# A nanobody against ribosome-binding factor A

The site on ribosome-binding factor A from a Chloroflexota bacterium posed a problem of mixed chemistry. Its helices, strands and loops set aromatic and aliphatic groups beside hydroxyls, charges and backbone amides. A binder had to cover the nonpolar surface without stranding polar groups away from water.

Target sequence: MAHRKERADSFIQQELTIILRDKVRDPRVAALTITEVSLTQDRRLARVYVASFADQDTIKEGLAALESAKGVLRRELARVLHWPWTPELIFRLDRSWQQGERIDQLLDEVRREREAQEETVDRDSAADSDGNPAP

Starting nanobody: QVQLQESGGGLVQAGGSLRLSCAASGRTSSLLAMGWFRQAPGKEREFVAAINLIMGAINYADSVKGRFTISRDNAKNTVYLQMNSLKPEDTAVYYCAALSAGSSRGFKTYWGQGTQVTVSS

Modelled complex:
């Protein structure tokens, strides 16, 4: 078999981009651009990195919308993958942003607020059945 | 790597229109998004408009919705900002920006040199 991780990552990135455009159609999500997908070797987890030119509030709304759409995204992704299971999706801001320390501060703020929202919302949206082998 | 060249700025009376252009050159196949920012004297640079080059989605700052239109010409790697119903508060240096896929995980941001837009009352 050809070595497929890089192609699988790229395929998932392309398909998620199409799904966000065509099936989710949420303008809050459209402010974000998927910059990379990194799939684990066992294909159970896909880290989906996003970036945006938009302001901090728009980025936060887009990330919240992505989290709300996770179920739709996984369902549509399952239709195109034809795998025995669909990977869990983790959305992250891409930290290779080159606008200096303000960008670092924005990323830290979004992370803290996401964590606070998970404390209030996680009973419905947290998919912890497999556990995230978080960094 | 990627160079951005703005054009189309100038002086215009309130209520008038201008069209800005931003041509991208260099390694443009890796571009993911392009957009416009502006900076008025004594103020921070603020977002104006962006287009997702992959999804085609467009986003505007609230202050320009309905008056400004971003569009693109993929054959020329060029993005336009049509600015209508201009107001004195639109006076600023307008910067083109581009997001590009990096050589490793992540992306890079490129900035043009800016073009002055001045709206007189």
């Amino acid at each position: 078999m050809a070595h497929r991780k890089e192609r699988a990552d790229s395929f998932i990135q392309q398909e998620l981009t199409i799904i966000l455009r065509d099936k989710v159609r949420d303008p809050r999500v459209a402010a974000l651009t998927i910059t990379e997908v990194s799939l684990t070797q066992d294909r159970r987890l896909a880290r989906v990195y996003v970036a945006s030119f938009a302001d901090q509030d728009t980025i936060k709304e887009g990330l919240a919308a992505l989290e709300s759409a996770k179920g739709v995204l996984r369902r549509e992704l399952a239709r195109v993958l034809h795998w025995p299971w669909t990977p869990e999706l983790i959305f992250r801001l891409d930290r290779s942003w080159q606008q200096g320390e303000r960008i670092d501060q924005l990323l830290d703020e979004v992370r803290r607020e996401r964590e606070a929202q998970e404390e209030t919302v996680d009973r419905d949206s947290a998919a912890d059945s497999d556990g995230n082998p978080a960094p | 790597q990627v160079q951005l060249q703005e054009s189309g700025g100038g002086l215009v009376q309130a209520g008038g229109s201008l069209r800005l252009s931003c041509a991208a050159s260099g390694r443009t196949s890796s571009l993911l998004a392009m957009g416009w920012f502006r900076q008025a004297p004594g103020k921070e640079r603020e977002f104006v408009a962006a287009i997702n080059l992959i999804m085609g989605a467009i986003n505007y700052a609230d202050s320009v919705k309905g008056r400004f239109t971003i569009s693109r010409d993929n054959a020329k790697n060029t993005v336009y900002l049509q600015m209508n119903s201009l107001k004195p508060e639109d006076t600023a240096v307008y910067y083109c920006a581009a997001l590009s896929a990096g050589s490793s995980r992540g992306f890079k941001t490129y900035w043009g040199q800016g073009t002055q837009v001045t709206v007189s009352s």

Structures and binding effects alike were computed, and none was measured. Residues are numbered sequentially along each chain, without an antibody numbering scheme. Swaps were made in the binder, and each mutant was compared with the template, the best design up to that point.

## Met55 to Leu

Exchanging Met55 in CDR2 for leucine left predicted binding about unchanged. Methionine had lain against the target's Leu20, Arg21 and Ala30. In a shifted pose, the shorter leucine retained Arg21 and Ala30 but missed Leu20, and binder Thr109 lost contact with target Phe53. Either nonpolar side chain apparently served here, and the starting design remained the template.

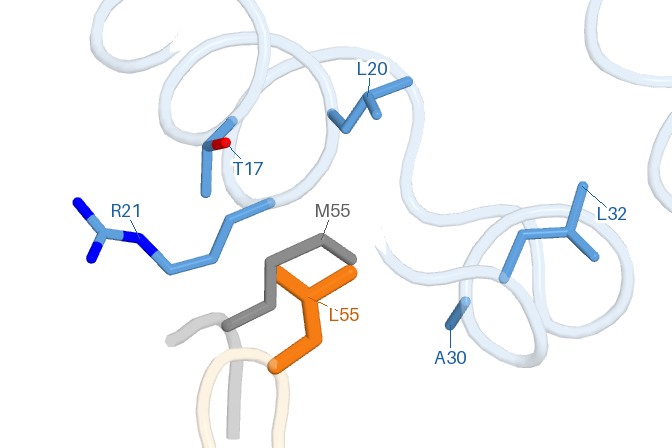
Met55 to Leu near target Leu20, Arg21 and Ala30, with the old side chain in gray, the new one in orange and target residues in blue. Dashes in these pictures mark polar contacts in a single prediction; a bond that most other predictions lack is treated as absent in the text.

## Gly106 to Arg

The calculation was largely indifferent to arginine in place of Gly106 in CDR3. The glycine backbone had hydrogen-bonded to target Glu36. Despite its complementary charge, arginine only grazed that carboxylate, while the pose moved and binder Arg105 supplied a backbone hydrogen bond instead. One bond seemed to have replaced another, and the swap was not kept.

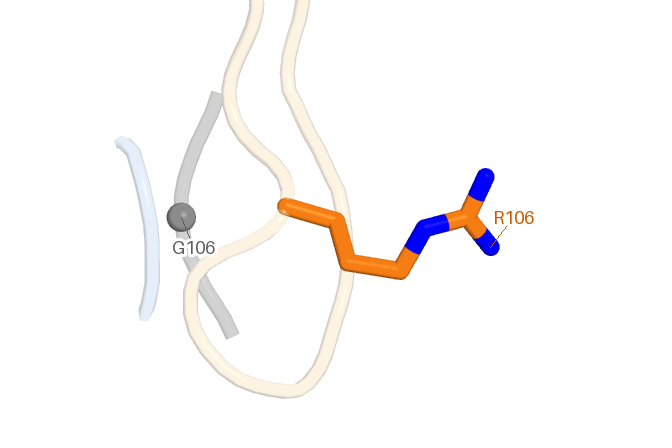
Gly106 to Arg, with the old binder laid onto the new pose and no target residue near enough to draw.

## Thr109 to Val

With valine replacing Thr109 in CDR3, predicted affinity rose. Threonine had rested on target Phe53, whereas valine reached both Phe53 and Trp97. The two side chains have nearly the same shape, and a methyl probably suited these aromatic neighbors better than a hydroxyl. The adjusted pose cost binder Arg105 and Phe107 their packing on target Glu36 and Ala51, respectively. This mutant became the template.

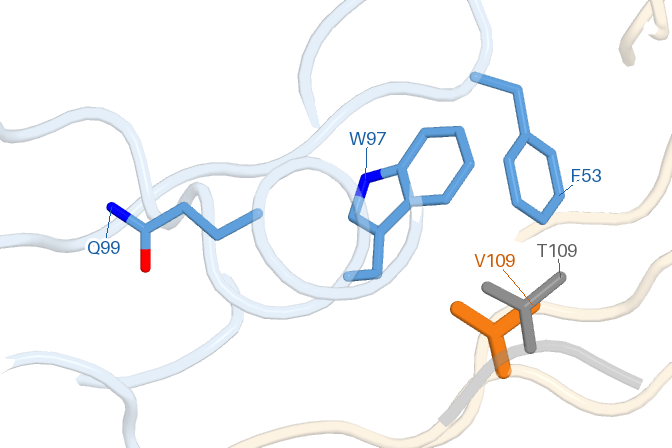
Thr109 to Val beside target Phe53, Trp97 and Gln99.

## Asn52 to Leu

Leucine at Asn52 in CDR2 was strongly disfavored by the calculation. The asparagine had hydrogen-bonded to target Thr33 and to the backbone of target Ala30 and Leu32. Leucine is similar in size but its side chain cannot form such bonds, which may explain why no reliable binding geometry emerged. Asn52 stayed.

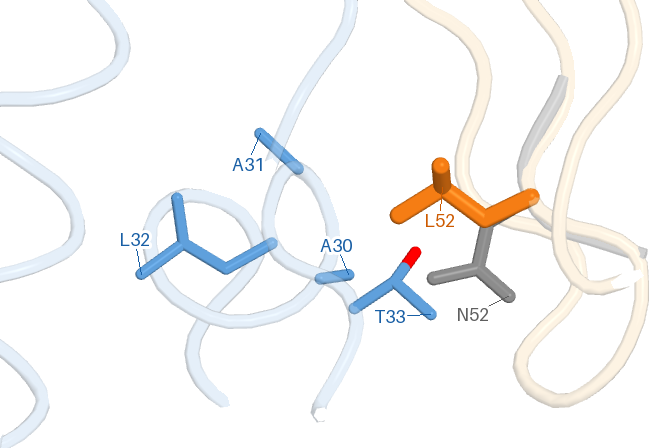
Asn52 to Leu, laid onto the earlier pose, with target Ala30, Ala31, Leu32 and Thr33.

## Ala101 to Phe

Changing Ala101 in CDR3 to phenylalanine made little difference to predicted binding. Alanine had no persistent partner, and the ring merely brushed the target's Gln13, Ile34 and Thr35. The added bulk seemed to bury little surface, and the template was retained.

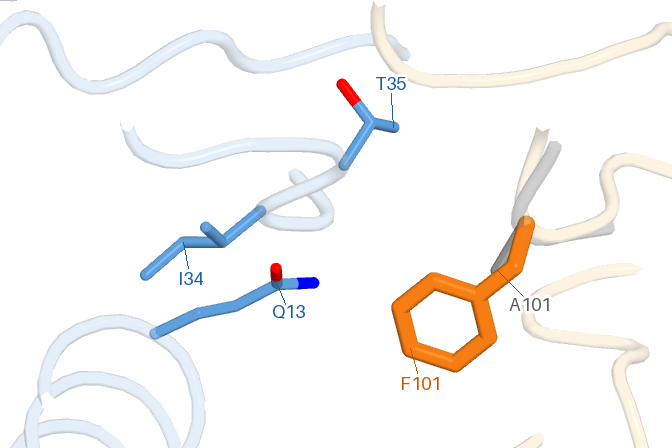
Ala101 to Phe near target Gln13, Ile34 and Thr35.

## Ile54 to Pro and Val109 to Ile

The modelled interface deteriorated when Ile54 became proline and Val109 became isoleucine. In CDR2, Ile54 had leaned on target Thr17, but proline made only glancing contact with target Arg21 as the pose shifted. Ile109 preserved valine's contacts with target Phe53 and Trp97. Lost packing or a constrained CDR2 backbone was a plausible cause, although neither swap was tested alone. Both were dropped.

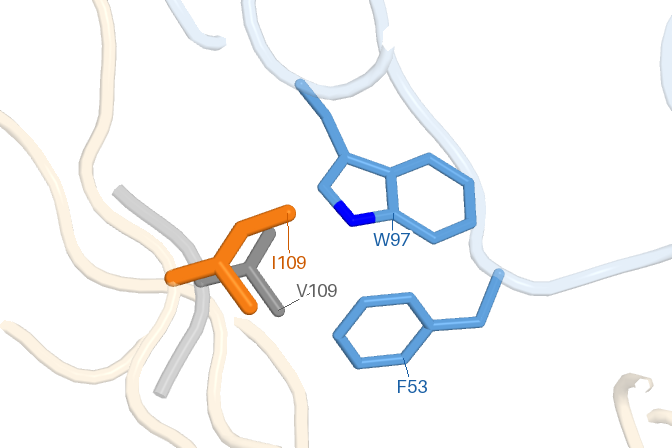
Val109 to Ile against target Phe53 and Trp97.

## Gly106 to Arg alongside Val109

On the template carrying Val109, arginine at Gly106 left predicted affinity much as it was. Glycine here only skimmed target Thr35 and Glu36, and arginine, in an altered pose, only skimmed Glu36. A nearby opposite charge had not produced a salt bridge, and glycine was retained.

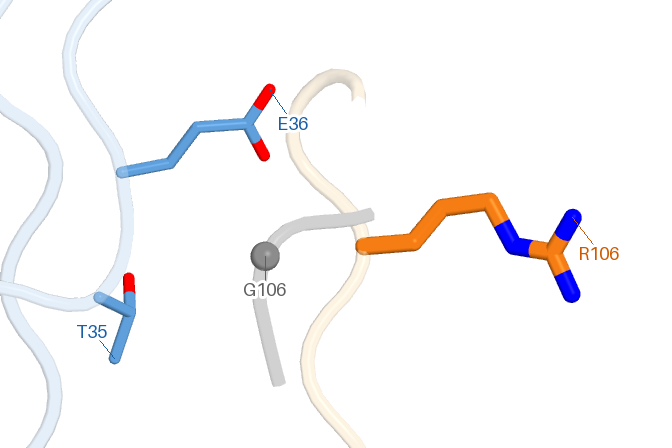
Gly106 to Arg near target Thr35 and Glu36.

## Leu32 to Asp and Asn52 to Leu

The mutant combining Leu32 to Asp with Asn52 to Leu was predicted to bind far more weakly. Binder Leu32, in CDR1, had packed against target Thr33, which also hydrogen-bonded to binder Asn52. The mutant could not be placed with confidence and was discarded. Burying a carboxylate can be costly, but Leu52 alone had already caused a large loss, so the aspartate's effect remained unknown.

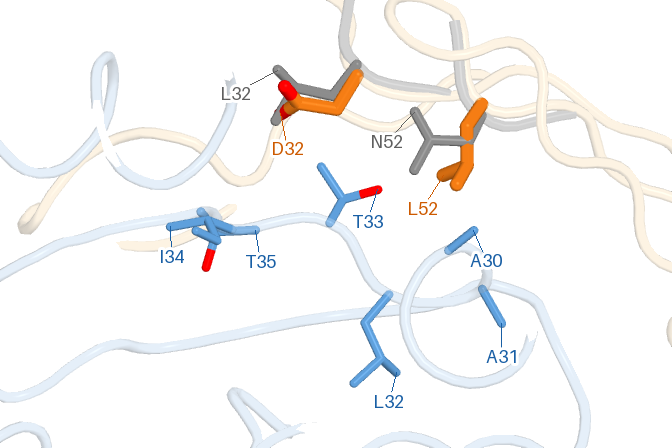
Asn52 to Leu and Leu32 to Asp, laid onto the earlier pose, beside the target segment from Ala30 to Thr35.

## Asn52 to Gly and Leu99 to Ile

Predicted affinity fell steeply with glycine at Asn52 and isoleucine at Leu99. Glycine removed the amide that had bonded to the target backbone, while isoleucine moved the branch point of a CDR3 side chain that had touched target Phe53. No dependable pose was found. The result fitted a need for the Asn52 amide, though Ile99 could have contributed, and neither swap was kept.

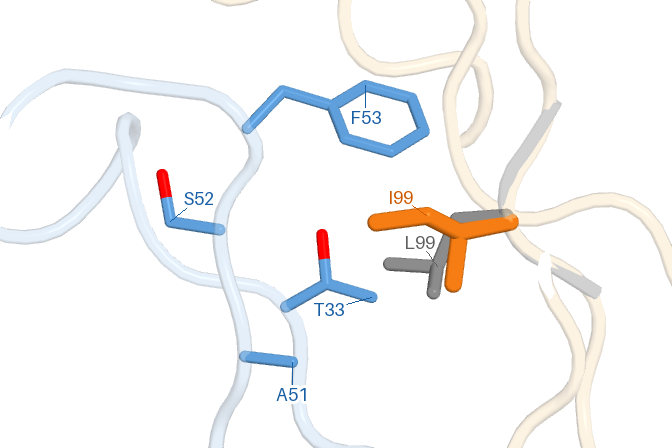
Leu99 to Ile, laid onto the earlier pose, with target Thr33, Ala51, Ser52 and Phe53.

## Gly35 to Tyr

Tyrosine in place of Gly35 in CDR1 greatly reduced predicted binding. Glycine had lain just within reach of target Phe53, a ring surrounded by binder side chains. Tyrosine probably filled space that the ring needed, although the mutant gave no trustworthy pose to confirm a clash. Gly35 was preserved.

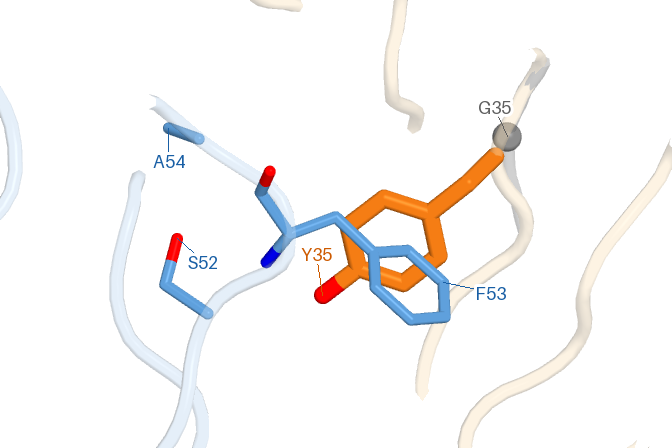
Gly35 to Tyr, laid onto the earlier pose, beside target Ser52, Phe53 and Ala54.

## Arg105 to Trp

Predicted binding was essentially unchanged by tryptophan at Arg105 in CDR3. The arginine had formed a salt bridge with target Glu36 in the starting design, but hardly met it in this template. Tryptophan found no lasting partner in the shifted pose. Little was apparently lost or gained, and the template stood.

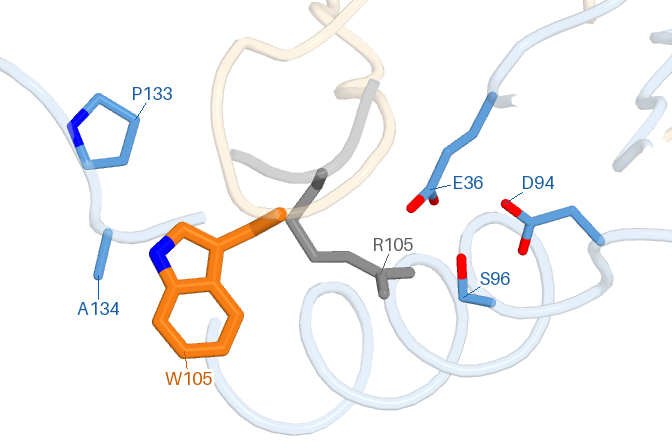
Arg105 to Trp near target Glu36, Asp94 and Ser96.

## Phe107 to Pro

The calculation favored proline over Phe107 in CDR3. Phenylalanine had packed against target Thr35, Asp94 and Trp97, whereas proline made no steady contact. The pose changed, however, and other binder residues engaged. Leu99 reached target Ala51, Gly102 formed a backbone-to-backbone hydrogen bond with target Thr35, and Lys108 made a salt bridge to target Glu36. Proline restricts backbone rotation and may have helped by reshaping the loop. This mutant took over as the template.

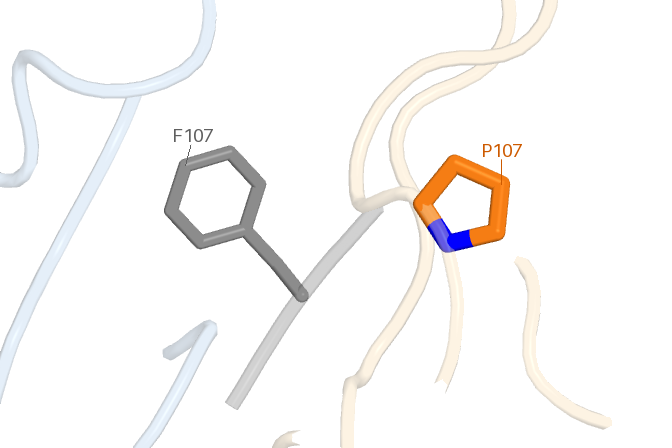
Phe107 to Pro, with the old binder laid onto the new pose and no target residue within drawing range.

## Lys108 to Phe

When Lys108 in CDR3 became phenylalanine, predicted affinity fell. Lysine had formed salt bridges with target Glu36 and Asp94, and the uncharged ring held no consistent contact. Binder Pro107 settled against target Thr35 and Asp94 in the new pose, but this apparently did not make up for the lost charge pairing. Lysine stayed.

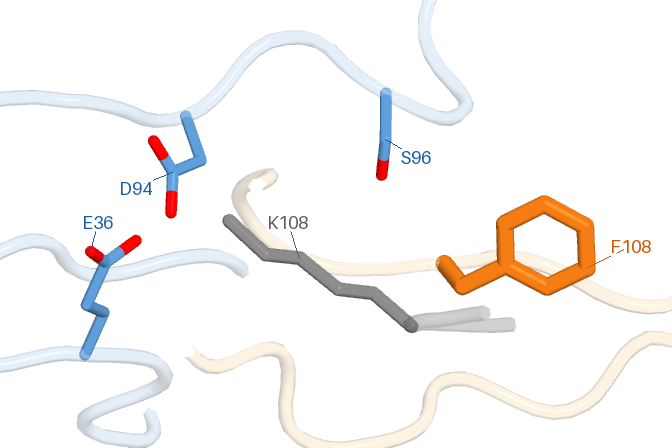
Lys108 to Phe near target Glu36, Asp94 and Ser96.

## Ala33 to Thr and Tyr110 to Asn

The modelled interface improved on swapping Ala33 to threonine together with Tyr110 to asparagine. Alanine in CDR1 had scarcely reached target Phe53, and the larger threonine packed against it. Neither residue at CDR3 position 110 held a steady target contact. A closer fit around Phe53 was the visible change, but an indirect effect of Asn110 could not be excluded. Both swaps entered the template.

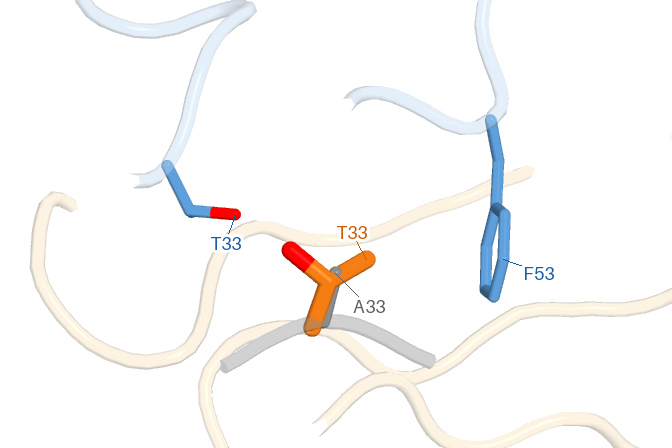
Binder Ala33 to Thr beside target Thr33 and Phe53.

## Met55 to Leu and Lys108 to Phe

Pairing Met55 to Leu with Lys108 to Phe reduced predicted binding. Leucine again missed target Leu20, and phenylalanine gave up lysine's packing on target Thr35 and salt bridge to Glu36. As the pose moved, binder Gly102 lost its bond to Thr35, and binder Phe37 and Ile54 left target Trp97 and Arg21, respectively. New contacts included a hydrogen bond between binder Thr33 and target Thr33. The earlier single swaps pointed to Phe108 as the likelier cause, and the pair was rejected.

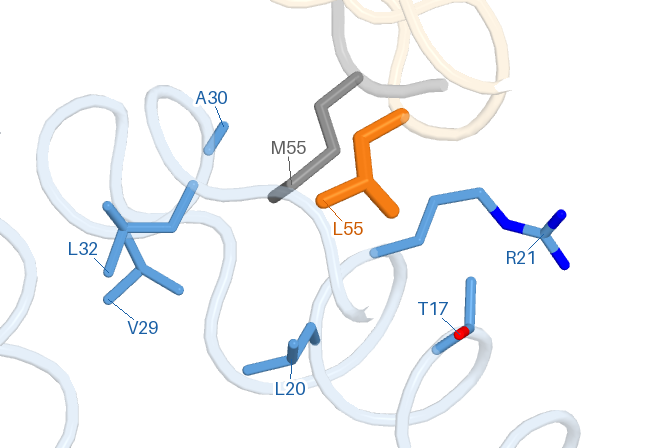
Met55 to Leu among target Thr17, Leu20, Arg21 and Ala30.

## Lys108 to Phe alongside Thr33 and Asn110

Made alone on this template, Lys108 to Phe lowered predicted affinity sharply. The contacts with target Thr35 and Glu36 again vanished, and the shift also loosened CDR2, where Asn52 lost its bond to target Ala30 and Ile54 parted from target Arg21. Fresh contacts from binder Thr33, Asn59 and Pro107 did not appear to compensate. The contacts did not clearly explain why the loss was larger without Leu55. The template was retained.

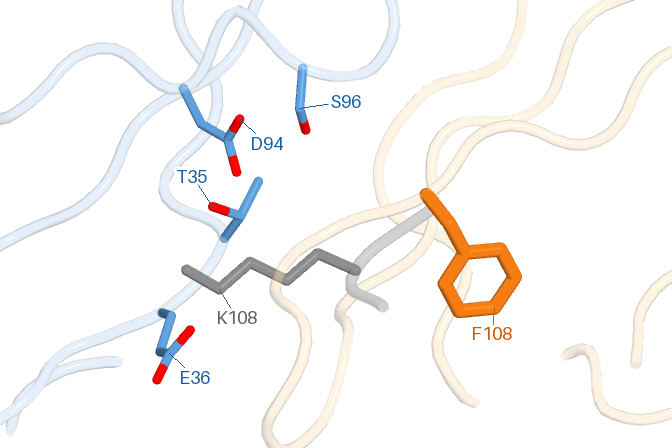
Lys108 to Phe near target Thr35, Glu36, Asp94 and Ser96.

## What the target asked of a binder

The best design carried Ala33 to Thr, Phe107 to Pro, Thr109 to Val and Tyr110 to Asn. It had a confidently modelled interface and was predicted to bind far more tightly than the starting nanobody.

Final nanobody: QVQLQESGGGLVQAGGSLRLSCAASGRTSSLLTMGWFRQAPGKEREFVAAINLIMGAINYADSVKGRFTISRDNAKNTVYLQMNSLKPEDTAVYYCAALSAGSSRGPKVNWGQGTQVTVSS

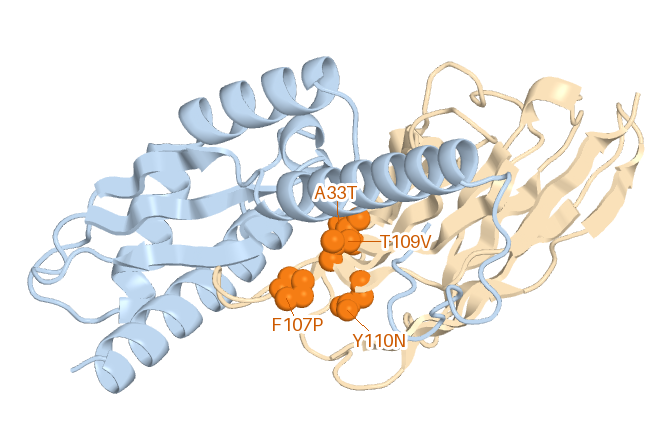
The final complex, with the target in pale blue, the binder in pale orange and the side chains changed from the start as orange spheres.

The predictions favored a close, largely nonpolar enclosure for target Phe53, built from binder Thr33, Phe37, Phe47, Ala50, Ala97, Leu99 and Val109, with Gly35 left small. Phe37, Leu99 and Val109 also covered target Trp97. Near target Arg21 and Ala30, binder position 55 accepted either methionine or leucine.

Around this core, the calculations preferred specific polar partners: the Asn52 amide for the backbone of target Ala30 and Leu32, and the Lys108 charge for target Glu36. Proline at binder position 107 was favored, probably for the loop shape that also brought Gly102 to target Thr35. Larger side chains at binder positions 101, 105 and 106 brought no predicted gain. The changes to avoid, by these predictions, were removing the amide at 52, crowding position 35 and trading the charge at 108 for an aromatic ring.